# Side-chain swaps in a nanobody against a TusA family protein

The target is a TusA family sulfurtransferase from Thalassotalea, and the binder is a 120-residue nanobody.

Target sequence: MADFLVYDGRNDKCPLPLVTTKLLLKKLASGEKAVVHLKDPGSLADIPAWLQTQRVRICQKTNADASVTLTITKE

Starting nanobody: QVQLQESGGGLVQAGGSLRLSCAASGSISRIYPMGWYRQAPGKQRELVAAIDDDGDTIYANSVKGRFTISRDNAANTVYLQMNSLKPEDTAVYYCNVIILGAGGILYNYWGQGTQVTVSS

Co-folded model of the target and the binder:
């Protein structure tokens, strides 16, 4: 049932979430998706900024507990 | 379920070399990236180097040209060759692996850490 990769980084601190996200994107083919869950303030600043430089589409949701869910589609 | 065994740390003079190894064992389906992180007292953990299962590498700028990461996929082992060591490389070095689990969920695992001390 999993048509995408999921990384739950809500308990991880900088720089692990960024490194993990970079390597995860390398595994995506065009059109594939990954879901990344983040809470660390440094990661919440760095990862979306880095994603803007990549050929991806991003949907961002801020959850009630202040964590952020990014749905990343590789173009 | 997964155990990481780090080795190769120790005390070395500036300019010297060390080689770290980290072997993963247990219930392992597929290992994506393997990597080395370090943490000096009072500092945040930082990336040193990572290598994915296709051999693509990432290095921290502070170690480029001095450190080389490699992996042996048959042995589920990652290595870090550290040359031209400097006192600022002194830290506990941690192995990290990312393993693909059921449902496409990635799990990360950390080793216990190995101390590297570089004397001036």

The site spans the target's N-terminal segment, including the strand from V6 to D8, and a helix bearing hydrophobic L16, V19 and L23 and positively charged K22, K26 and K27. Numbering runs sequentially along each chain, without an antibody scheme, and every residue named from 30 upward belongs to the binder.

All structures and effects here are computed, and none has been confirmed by experiment. Each mutant is compared with the parent sequence, meaning the best design so far.

## G104R and I105T

How do G104R and I105T, both in CDR3, affect affinity for the target? Predicted affinity increases. Binder G104 already forms a backbone hydrogen bond with target V6. Arginine keeps it and adds one to the backbone of F4, while T105 rests against V6, which isoleucine only grazed. Binder L106 also gains a backbone bond to target D8. Closer pairing with the strand may explain the gain, though the swaps share the credit. Both enter the parent sequence.

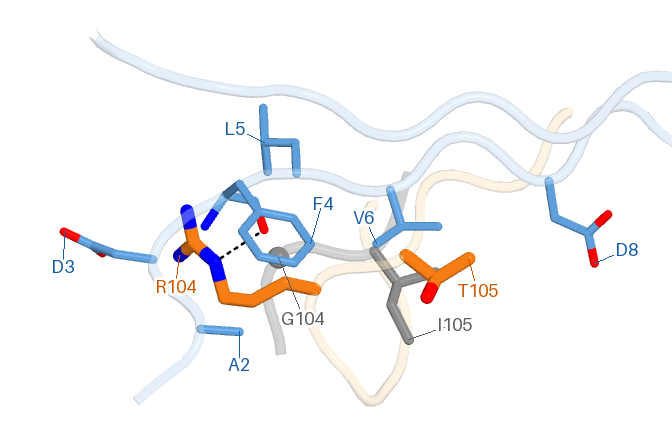
G104R and I105T beside target residues A2 to V6 and D8, with old side chains gray, new ones orange and the target blue. Each close-up shows one of several predicted models, with close polar atoms joined by dashes; the text goes by what most predictions agree on, which may be fewer bonds.

## P33N

Is P33N, in CDR1, likely to make the binder stickier? Yes, it is predicted to be much stickier. Proline lies against target L23, whereas asparagine only brushes V19 and L23. The gains come elsewhere: binder Y32 and I98 settle onto L23, and D54 forms a salt bridge with target K26, although the L106 bond to D8 goes. Removing proline's rigid ring may let neighbouring residues fit better. N33 is carried forward.

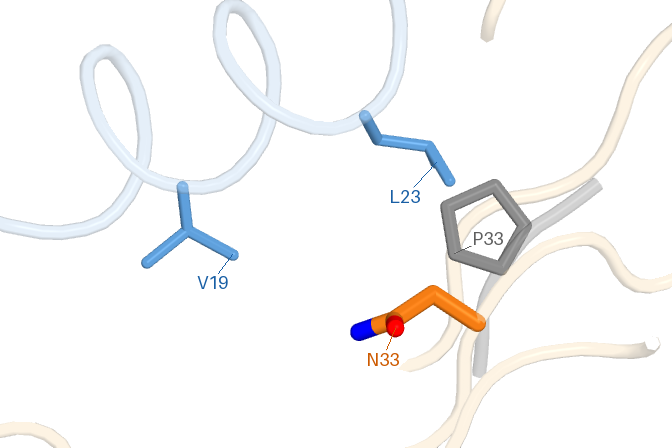
P33N with target V19 and L23.

## Y32R and D53E

Is binding worse or better with Y32R in CDR1 and D53E in CDR2? Worse, in the prediction. The tyrosine covers target L23 and K27, while arginine hardly reaches L5 and K27. Glutamate keeps the charge of D53 but loses its salt bridge to K27. Either a positive charge near lysine or a mispositioned acid could be responsible, and neither swap is kept.

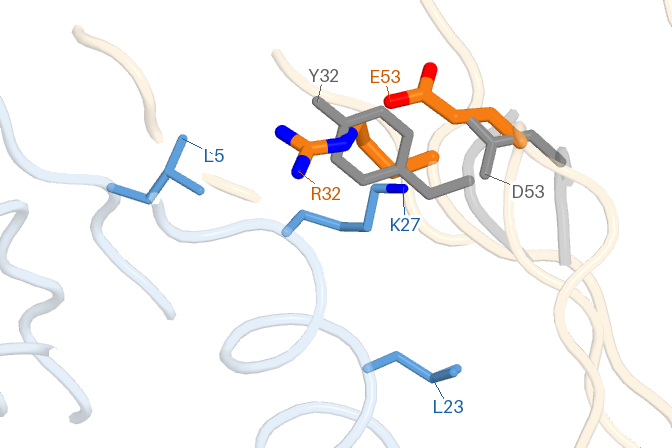
Y32R and D53E with target L5, L23 and K27.

## G101A

What does G101A, in CDR3, do to the bound state? The modelled complex is strongly destabilised. Neither residue makes lasting contact with the target, so direct contacts do not explain this. Glycine permits backbone angles that alanine disfavours, and the loop may need that freedom.

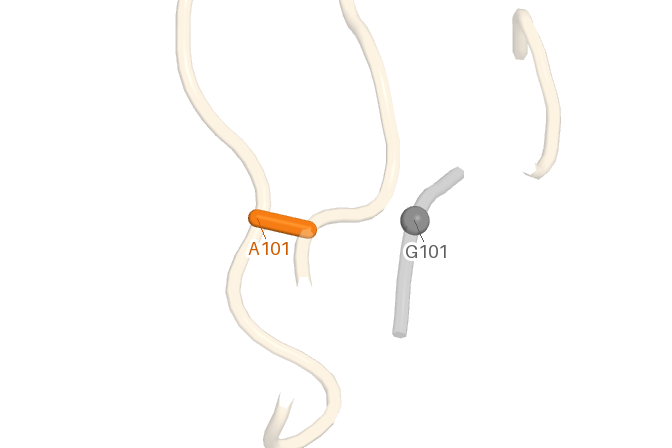
G101A, with no target residue close enough to draw.

## T105L

What is the effect of T105L on affinity? Computed affinity decreases. In the current parent sequence, this CDR3 threonine only skims target V6, and leucine presses against it. That added contact brings no net benefit, and the salt bridge from binder D54 to target K26 disappears. Threonine's branched shape favours extended backbones and may suit strand pairing better, so it stays.

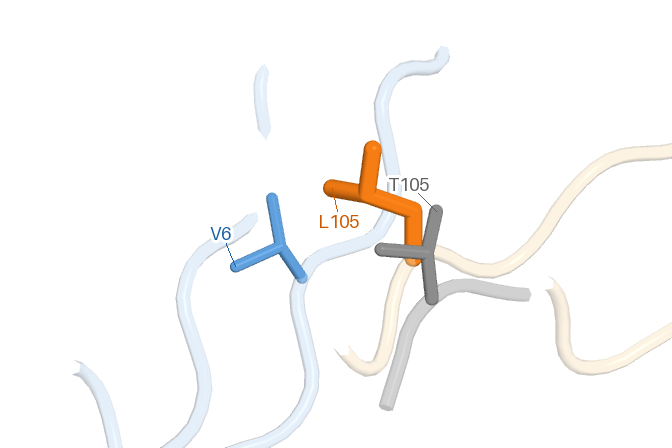
T105L with target V6.

## D53L

Should D53L, in CDR2, make the binder stickier? No, it is expected to be less sticky. Aspartate forms a salt bridge with target K27, which uncharged leucine scarcely touches. Binder D52 takes up a bridge to that lysine, apparently without making good the loss. Together with the earlier glutamate mutant, this suggests that both charge and reach matter here.

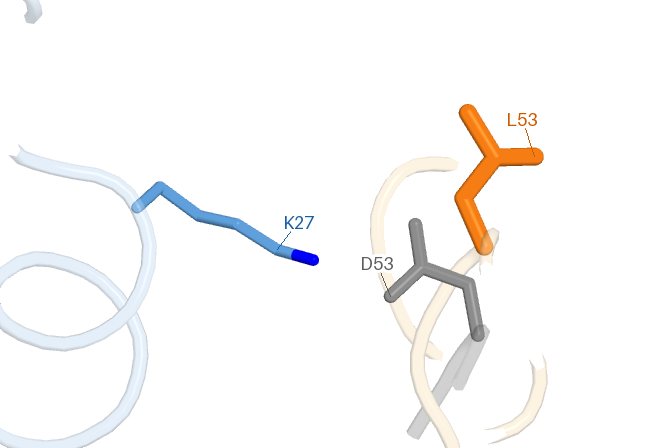
D53L with target K27.

## R104T

Is binding better or worse with R104T, in CDR3? It is predicted to be far worse. Arginine lies along target D3 and L5 and hydrogen bonds to the backbones of F4 and V6. Threonine retains those bonds and touches F4 and L5, but no longer reaches D3. A long, positive side chain near that acidic residue may be what counts.

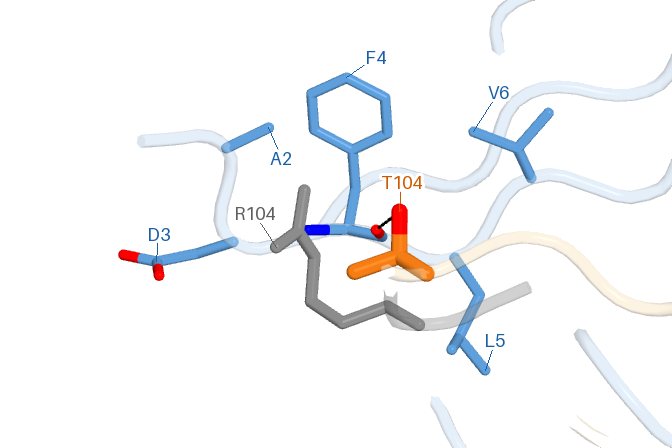
R104T with target residues A2 to V6.

## I98V and R104G

How does the bound state respond to the CDR3 swaps I98V and R104G? It is destabilised in the model. Isoleucine sits against target T20 and L23, whereas the shorter valine only grazes T20. Glycine keeps the backbone bond to V6 but gives up arginine's contacts with D3, F4 and L5. Both swaps remove contact, so the cost cannot be assigned to either alone.

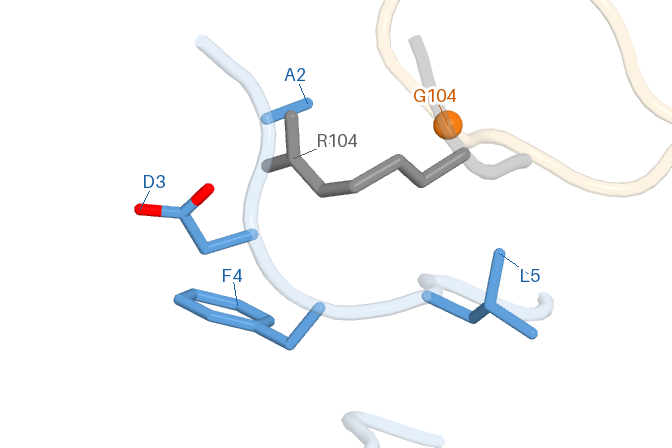
R104G with target residues A2 to L5.

## I98K

How does I98K, in CDR3, change affinity? Predicted affinity falls sharply. Lysine still meets target T20 but loses isoleucine's contact with L23. It also brings a charge to a largely hydrophobic face of a lysine-rich helix, which is probably unfavourable.

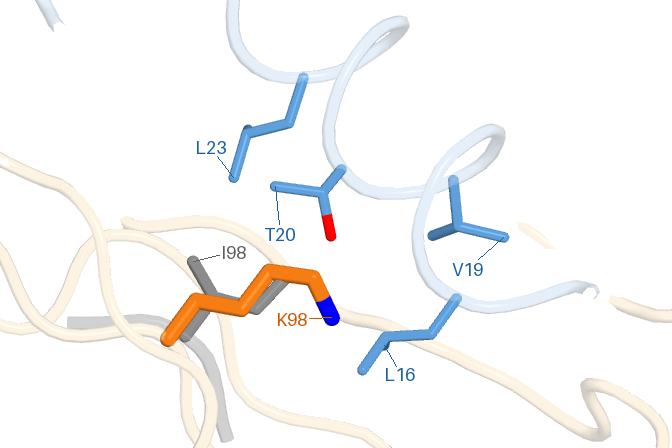
I98K with target L16, V19, T20 and L23.

## R104D

Is R104D likely to give a stickier binder? No, the prediction is much less sticky. Aspartate keeps the contact with target L5 and the backbone bond to V6, but loses those with D3 and F4. Its negative charge may also repel D3. Glycine, threonine and aspartate all preserve the V6 bond, so arginine's advantage seems to come from its side chain.

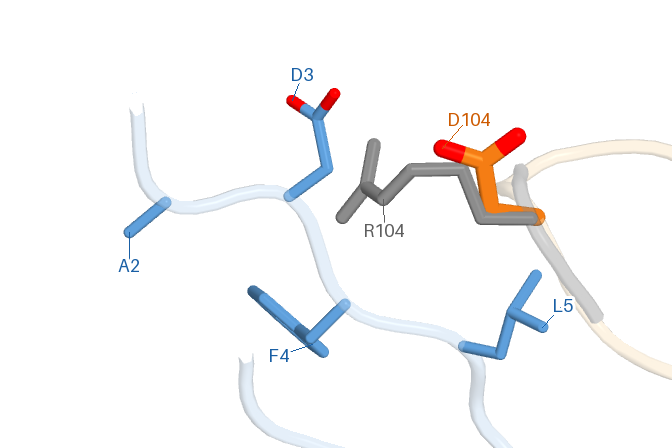
R104D with target residues A2 to L5.

## I98W

Does I98W make binding worse or better? Far worse, as computed. Tryptophan reaches target Y7 and L16 as well as T20, but leaves L23, and binder D52 and D54 lose their salt bridges to target K26. The bulky ring may shift the binder's seating. The mutants with smaller, charged and larger residues all point toward a medium-sized aliphatic side chain here.

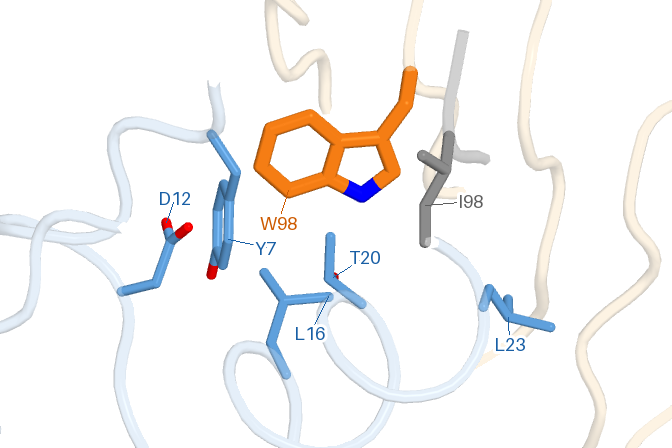
I98W with target Y7, D12, L16, T20 and L23.

## L100G

What impact does L100G, in CDR3, have on the bound state? The predicted complex is less stable. Leucine makes only glancing contact with target L5, and glycine has no persistent contact. That small loss is an incomplete explanation, and leucine may also help hold the loop's shape.

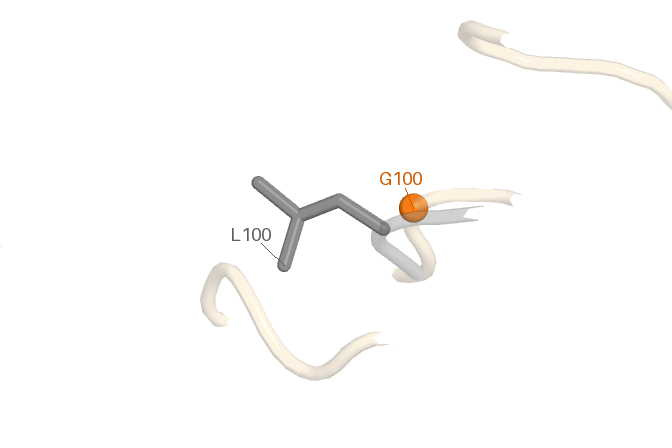
L100G, with the old binder laid onto the new pose and no target residue close enough to draw.

## N108S

What happens to affinity with N108S, in CDR3? Modelled affinity rises greatly. Asparagine hydrogen bonds to target D12 and leans on L16. Serine keeps the bond and withdraws from L16, which binder Y37 now contacts. Binder Y32 shifts from target L23 to L5, and N33 meets L23. Similar shifts occur in poorer mutants, so they cannot explain the gain alone. Perhaps the smaller side chain satisfies D12 with less crowding. S108 joins the parent sequence.

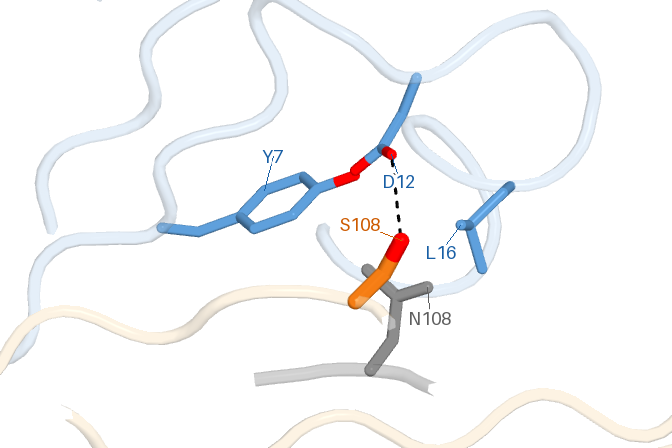
N108S with target Y7, D12 and L16.

## L106V

Will L106V, in CDR3, make the binder stickier? No, it is predicted to be less sticky. Leucine lies on target Y7 while its backbone bonds to V6 and D8. Valine touches L24 instead and keeps only the V6 bond. The longer side chain may help hold the loop against the strand.

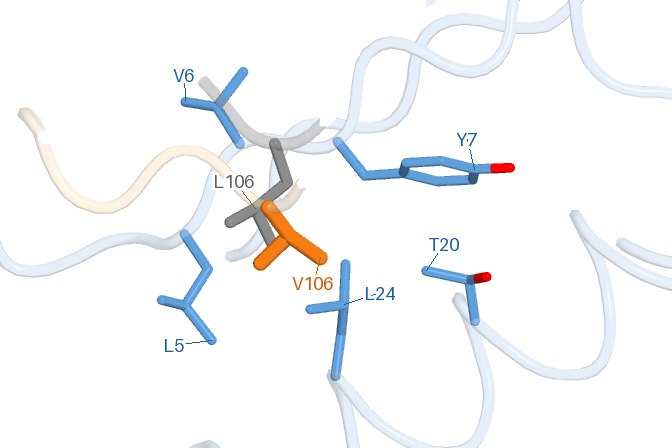
L106V with target L5, V6, Y7, T20 and L24.

## I58P

Is binding worse or better with I58P, in CDR2? The model makes it far worse. Isoleucine rests on target K22 and L23, and proline holds neither contact. Framework residues Y37 and L47 also lose touch with target L16 and V19, respectively. Proline lacks a backbone NH and may distort the binder's own strand.

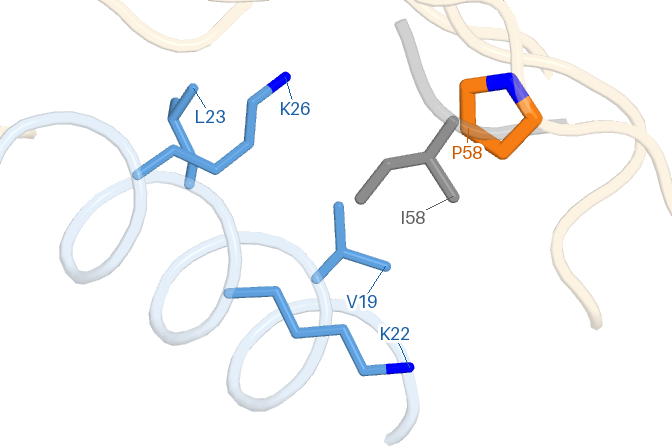
I58P with target V19, K22, L23 and K26.

## D52F and D54W

How do the CDR2 swaps D52F and D54W affect the bound state? It is predicted to be greatly destabilised. In this parent sequence, both aspartates form salt bridges with target K27. Phenylalanine touches L23 and tryptophan lies on K27, but neither can balance the lysine's charge, and binder I58 loses its hold on the helix. Lost charge pairing and added bulk may both contribute, and the swaps' separate effects are unknown.

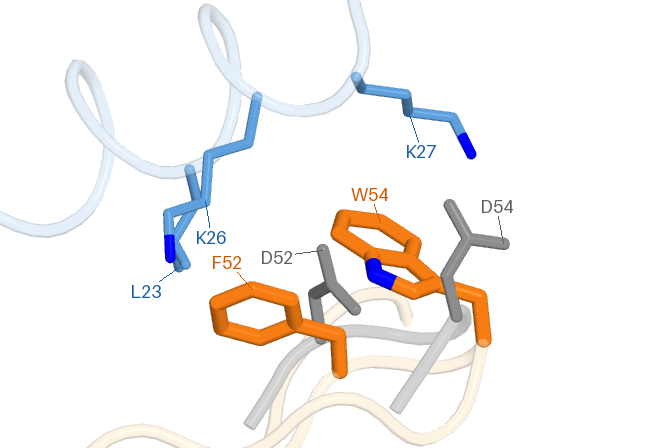
D52F and D54W with target L23, K26 and K27.

## What this target wants from a binder

The best design carries P33N, G104R, I105T and N108S. Its predicted binding is far better than that of the starting nanobody, and its interface is modelled with confidence.

Final sequence: QVQLQESGGGLVQAGGSLRLSCAASGSISRIYNMGWYRQAPGKQRELVAAIDDDGDTIYANSVKGRFTISRDNAANTVYLQMNSLKPEDTAVYYCNVIILGAGRTLYSYWGQGTQVTVSS

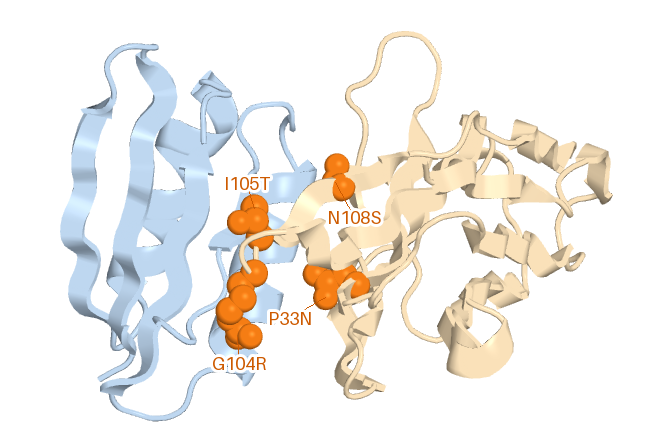
The whole final complex, with the target pale blue, the binder pale orange and side chains that differ from the start as orange spheres.

Along the target's N-terminal segment, the predictions favour a CDR3 that pairs backbone to backbone with V6 and D8. They prefer long, positive R104 near target D3, threonine at 105, leucine at 106 against target Y7, and small, polar S108 bonded to target D12.

On the helix, they favour aliphatic I58 and I98, with asparagine in place of proline at 33. Binder Y32 meets target L5 and K27, and aspartates at 52, 53 and 54 pair with K27. Framework Y37, L47 and W110 cover the hydrophobic patch around target L16 and V19, though no mutant tests them.

The predictions argue against aromatic or aliphatic replacements in the aspartate cluster, charge or bulk at 98, short side chains at 104, and proline at 58. They also favour leaving L100 and G101 alone, although these hardly touch the target.